Q: What surface does the binder cover on this target, a thermonuclease family protein from Shewanella?

The target sequence is: MITGAHAVDSGIITVKKVVSVYDGDTFRAILPNETKDQKIRVRGVDTPEIKGQCSYEKDAALRARDFTKSLLMNAKVIQLSDVGEEKYHRVLAKVTIDGVDLANTLISEGLGRQWKGRRESWCVPVTH

The starting 64-residue minibinder is: QFENLSEDEIRELIEDIPIRIERLNRLKEQHIDLSPRFRRFIDNMIENLRAELRELERRLAAMQ

Structure prediction before any mutation:
Amino acid sequence: MITGAHAVDSGIITVKKVVSVYDGDTFRAILPNETKDQKIRVRGVDTPEIKGQCSYEKDAALRARDFTKSLLMNAKVIQLSDVGEEKYHRVLAKVTIDGVDLANTLISEGLGRQWKGRRESWCVPVTH
Amino acid sequence: QFENLSEDEIRELIEDIPIRIERLNRLKEQHIDLSPRFRRFIDNMIENLRAELRELERRLAAMQ
């Protein structure tokens, strides 16, 4: 059974160099046989945005970014799998850091949420 | 693992590794509620960095 929208690249790509980390679920890296960096979106997780709608989201975004940056910058091996491509050259991939799935780690540590097809608010509603 | 590195590249890595270790230690301090399994994962990253530092220092000494 083929799920065309979820077709999986059969290869595993080992990241050559991490260039920068934008937030908890997005970073830039140089991949094998390429000289230009690629924007990598971590498949399966949503983290707070740096330019979020409230102070809680902005603070949480910085914590998630620092967490992801520390892991990526200090990893022995970073692998991409389940690779897809988004418009404007954004690579969507499962990211494994030294054998540990980044998305699952972010979720289990309370720094991200499972991605379910739409972005959910990170801000507590102001209600009565 | 460090084949084909120049002396200057080795010296740069030796200077960088303690900074990276300190950042990982701070990560553990900032996230005091890390699971024991994940805390061990961070500790393994630190140990790998310390092993790399020892090998780089050995290689630098061999170049002298």

A: The site takes in a helical stretch from R63 to N74, the adjoining loop residues A75 and K76, a strand and loop carrying I97, D98 and V100, and the helical residues T105 and E109. All structures and binding outcomes here are computed predictions, with nothing measured in a lab.

Q: What does F to D at position 38, in the binder's second helix, do?

A: The starting binder, our first reference, has no reliable placement, so F38 has no contacts to describe. The change is expected to hurt. This design is not reliably placed either, which leaves the reason unclear.

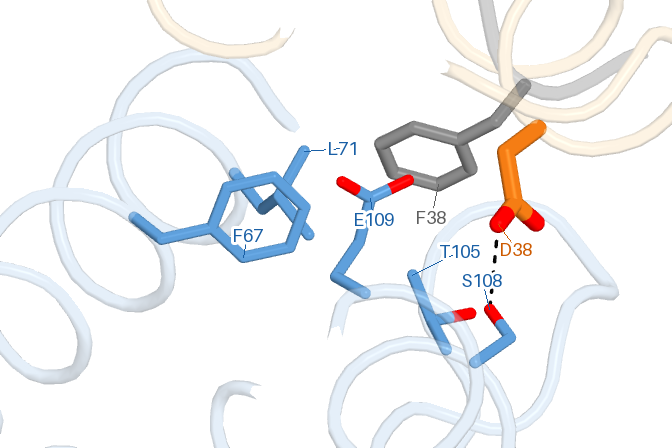
F to D at position 38, with the old side chain gray, the new one orange, and target residues including F67 and E109 blue. These views use one predicted model apiece and draw its polar contacts as dashes; the text goes by what most predictions agree on, which may be fewer bonds.

Q: And F to M at position 38?

A: Against the same unplaced start, this comes out far ahead in the prediction and becomes the reference. M38 rests against the target's F67, T105 and E109. A flexible, nonpolar side chain may fit there better than a rigid ring or a charged aspartate.

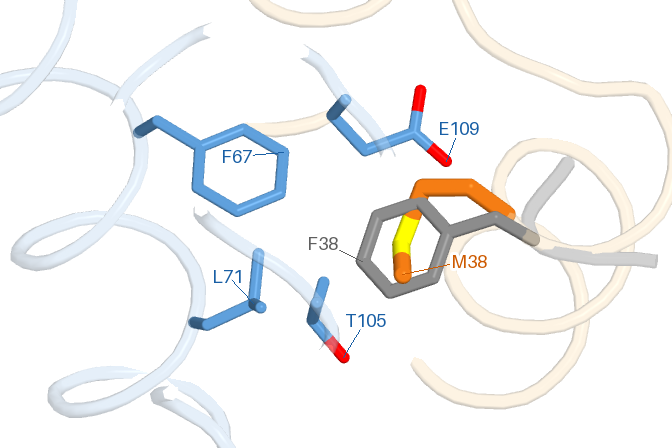
F to M at position 38, beside target F67, T105 and E109.

Q: What about N to R at position 48?

A: N48, also in the second helix, lies against target K76. The change is predicted to improve binding and joins M38 in the reference. R48 keeps that contact, hydrogen bonds to the backbone of target N74 and forms a salt bridge with target D98. Its reach and positive charge probably make this possible.

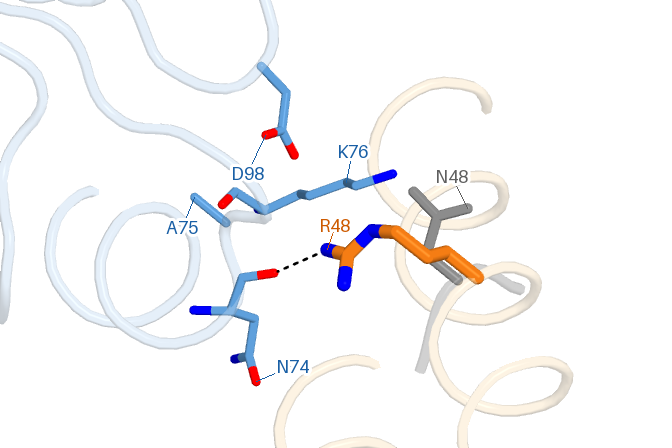
N to R at position 48, with target N74, K76 and D98.

Q: How does R to T at position 48 fare?

A: R48 engages target N74, K76 and D98. The threonine design is expected to be a weaker binder. T48 only grazes K76, apparently too short to reach the other partners.

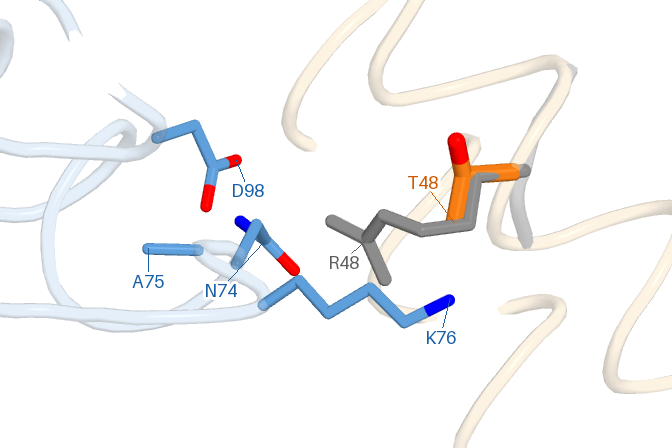
R to T at position 48, near target N74, K76 and D98.

Q: What happens with M to Y at position 45?

A: M45, in the second helix, nestles against target L71, N74 and A75. Tyrosine is predicted to impair binding greatly. It retains L71 and N74 and hydrogen bonds to target D98, but loses A75, while binder F41 loses target I97. The ring may crowd the neighboring packing.

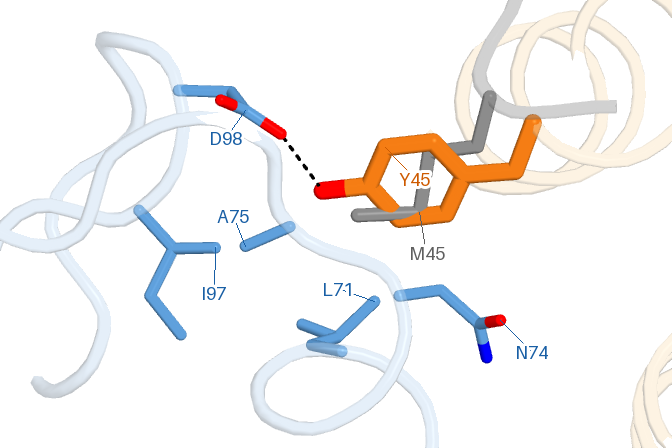
M to Y at position 45, among target L71, N74, I97 and D98.

Q: Suppose a design combines R to L at position 20, D to E at position 33 and M to E at position 45?

A: R20, in the first helix, hydrogen bonds to target N74. D33, in the loop, brushes target E109, and M45 covers target L71, N74 and A75. The combination comes out far behind in the prediction and has no dependable placement. Losing a hydrogen bond or putting charge on a nonpolar patch could each contribute.

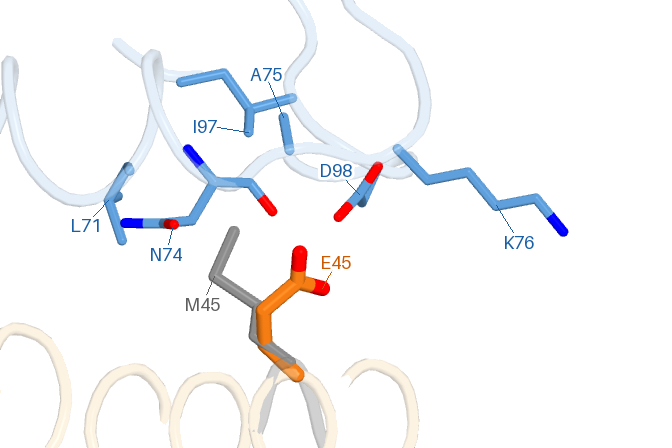
M to E at position 45, overlaid on the reference pose near target L71, N74 and A75.

Q: And M to W at position 45, alone?

A: This again replaces the methionine touching target L71, N74 and A75. It is expected to hurt badly, and the binder cannot be placed with confidence. As with tyrosine, bulk is a plausible cause.

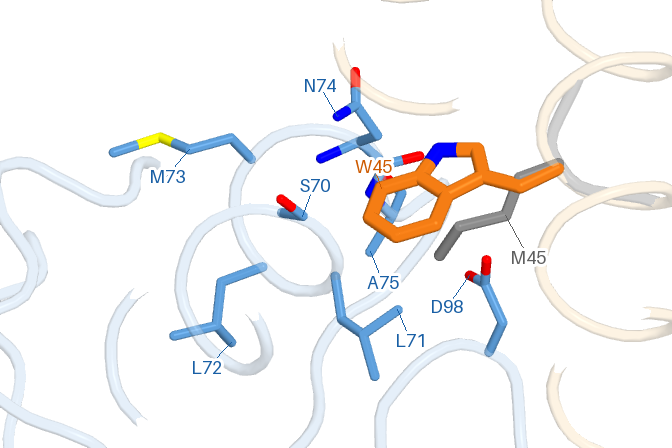
M to W at position 45, overlaid on the reference pose beside target L71, N74 and A75.

Q: What about H to F at position 31, L to G at position 34 and M to F at position 38?

A: In the binder's loop, H31 touches target R63 and hydrogen bonds to target D66, while L34 leans on target F67. M38 meets target F67, T105 and E109. This design is expected to be a much weaker binder. F31 shifts to target F67 and L111, G34 merely skims E109, and binder S35 loses its backbone hydrogen bond to E109. F38 keeps methionine's partners. A disturbed loop may be responsible, but the changes cannot be separated.

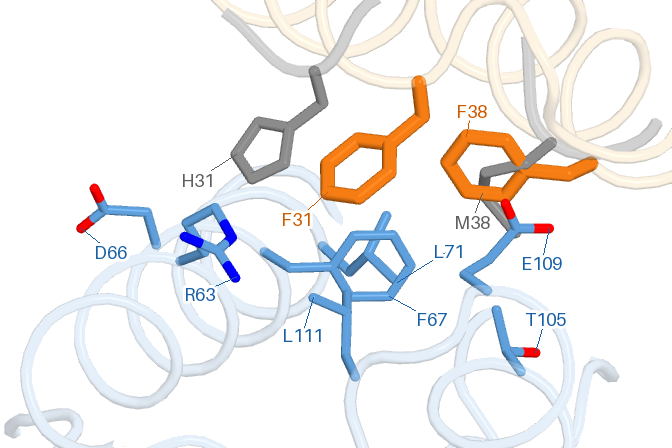
M to F at position 38 and H to F at position 31, with target R63, D66, F67 and E109.

Q: What does R to E at position 48 do?

A: It replaces the arginine linking target N74, K76 and D98, and is predicted to impair binding. E48 keeps only a faint contact with K76. Glutamate cannot donate arginine's hydrogen bond or pair with D98, which likely matters.

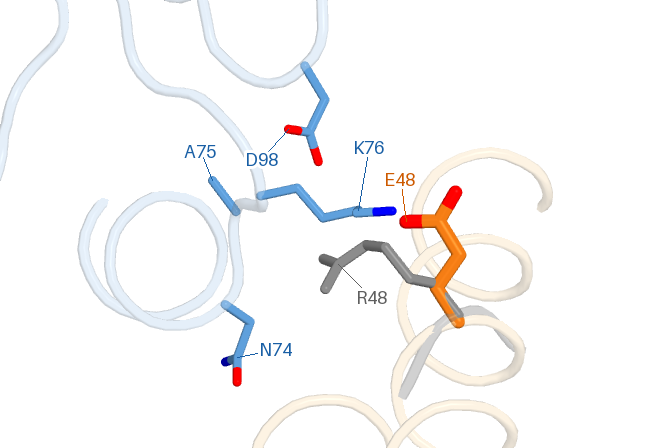
R to E at position 48, beside target N74, K76 and D98.

Q: How about L to S at position 24?

A: L24, in the first helix, sits against target N74. Serine comes out far behind in the prediction, although it hydrogen bonds to target S70 and N74. Binder R20 trades its original bond to N74 for backbone-mediated bonds with target M73 and N74, and binder F41 loses target I97. The new polar contacts apparently cannot replace leucine's packing.

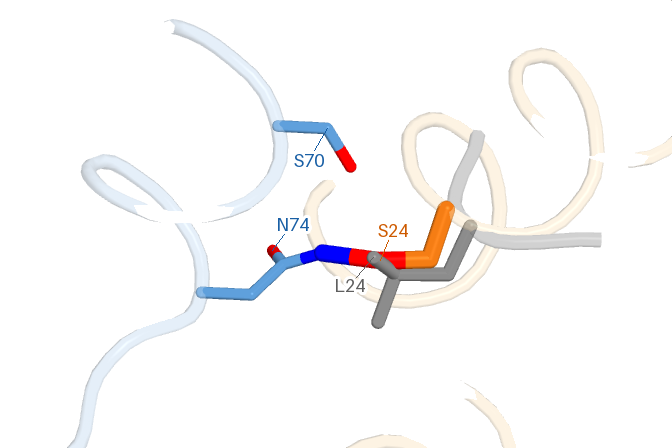
L to S at position 24, with target S70 and N74.

Q: And R to L at position 20 by itself?

A: R20 hydrogen bonds to target N74. Leucine is expected to hurt greatly, and no reliable placement remains. Its side chain cannot hydrogen bond, suggesting that this polar contact helps position the binder.

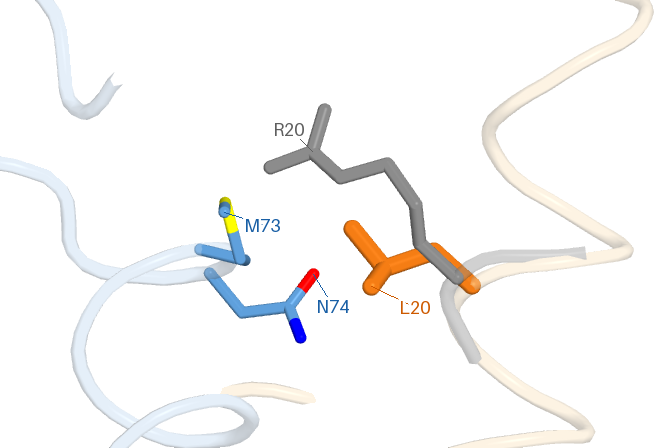
R to L at position 20, overlaid on the reference pose near target M73 and N74.

Q: What of P to T at position 18, L to I at position 27 and E to I at position 52?

A: P18 and E52, in the first and second helices, make no lasting target contact. L27, in the first, lies across target D66, F67 and S70. Together the changes are predicted to impair binding severely. I27 keeps those partners, and T18 and I52 still lack steady contacts. However, binder L34 loses F67, and binder R48 sits near the like charge of target K76. These shifts may explain the result, though their source is unclear.

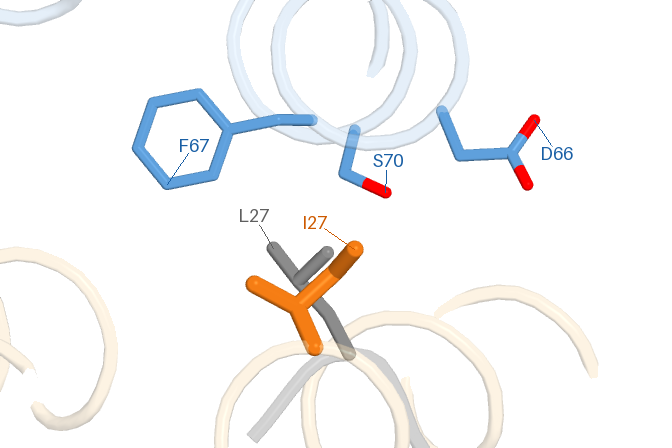
L to I at position 27, against target D66, F67 and S70.

Q: How does R to Q at position 48 compare?

A: The reference still has arginine contacting target N74, K76 and D98. Glutamine comes out far behind in the prediction, hardly reaching K76. Losing arginine's bonds probably matters again, but the contacts do not explain a larger drop than with threonine or glutamate.

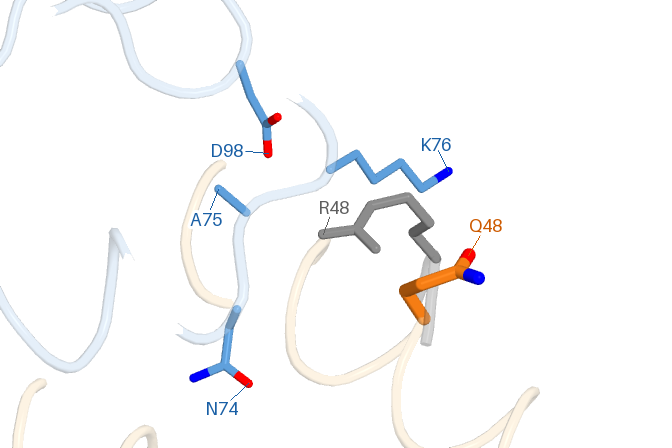
R to Q at position 48, near target N74, K76 and D98.

Q: What about N to G at position 4, R to G at position 23 and Q to D at position 30?

A: N4, in a loop, and R23, in the first helix, have no persistent target contact. Q30, in that same helix, lightly touches target D66. This design is expected to be a stronger binder, and all three changes enter the reference. The glycines make no steady contact, while the backbone of D30 hydrogen bonds to target R63. Negative charge near R63 might also help, but no single change can be credited.

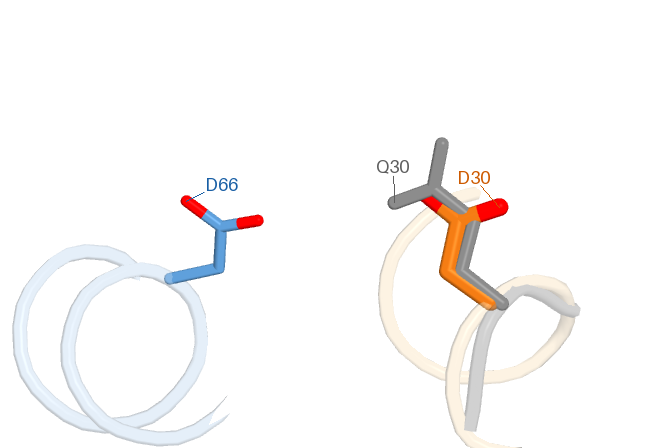
Q to D at position 30, with target D66.

Q: And R to K at position 20?

A: R20 still hydrogen bonds to target N74. Lysine is expected to hurt, and only brushes target M73 and N74. Taken with leucine, this suggests that arginine's hydrogen-bonding group matters beyond its charge.

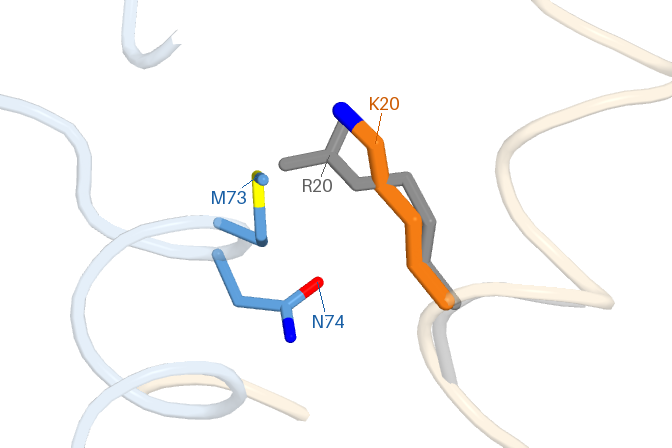
R to K at position 20, beside target M73 and N74.

Q: What if R to K at position 20 comes with H to F at position 31 and I to V at position 42?

A: In the reference, R20 bonds to target N74, H31 rests on target R63, and I42, in the second helix, grazes target L71. The design comes out behind in the prediction. K20 again skims target M73 and N74, F31 keeps R63 and adds target F67 and L111, and V42 still grazes L71. Lysine alone is also predicted to hurt, so it may account for the result.

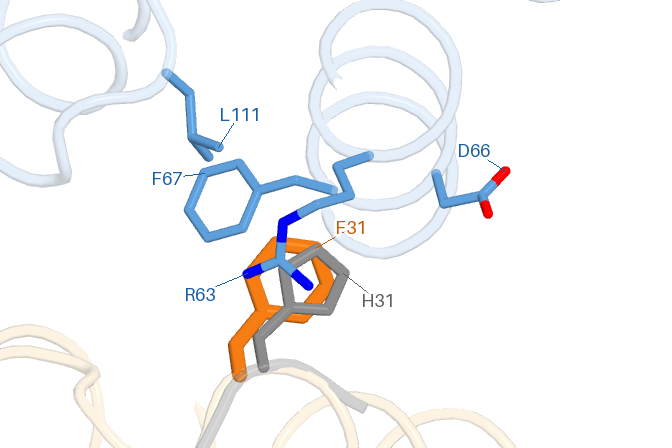
H to F at position 31, among target R63, D66, F67 and L111.

Q: Which design is best overall?

A: It is the reference carrying G4, G23, D30, M38 and R48, which has a confidently modelled interface and is expected to be a far stronger binder than the start.

Its sequence is: QFEGLSEDEIRELIEDIPIRIEGLNRLKEDHIDLSPRMRRFIDNMIERLRAELRELERRLAAMQ

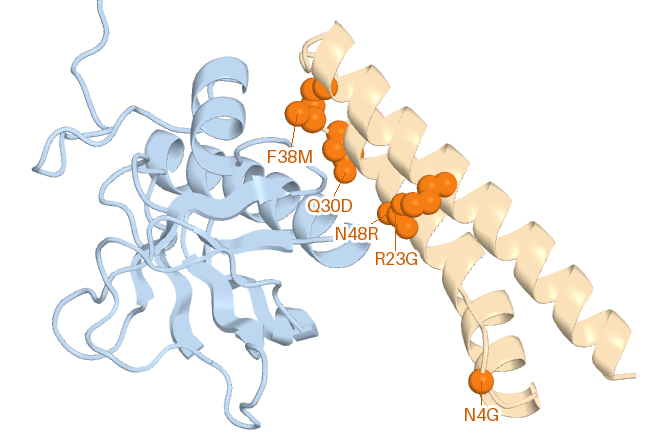
The whole final complex, with the target pale blue, the binder pale orange and side chains that differ from the start as orange spheres.

Q: What does this target want from a binder?

A: The predictions favor flexible, nonpolar methionines at binder position 38, against target F67, T105 and E109, and at 45, against target L71, N74 and A75. They favor leucine at 24 and arginines at 20 and 48, all gathered around target N74. Binder L27, D30, H31, L34 and S35 extend the interface over target S70, R63, F67 and E109, while binder F41 covers target L71, I97, D98 and V100, though none of these is changed in isolation.

The predictions disfavor aspartate or phenylalanine at 38, large rings at 45, serine at 24 and shorter replacements for either arginine. They also caution against gaining hydrogen bonds at the expense of existing packing.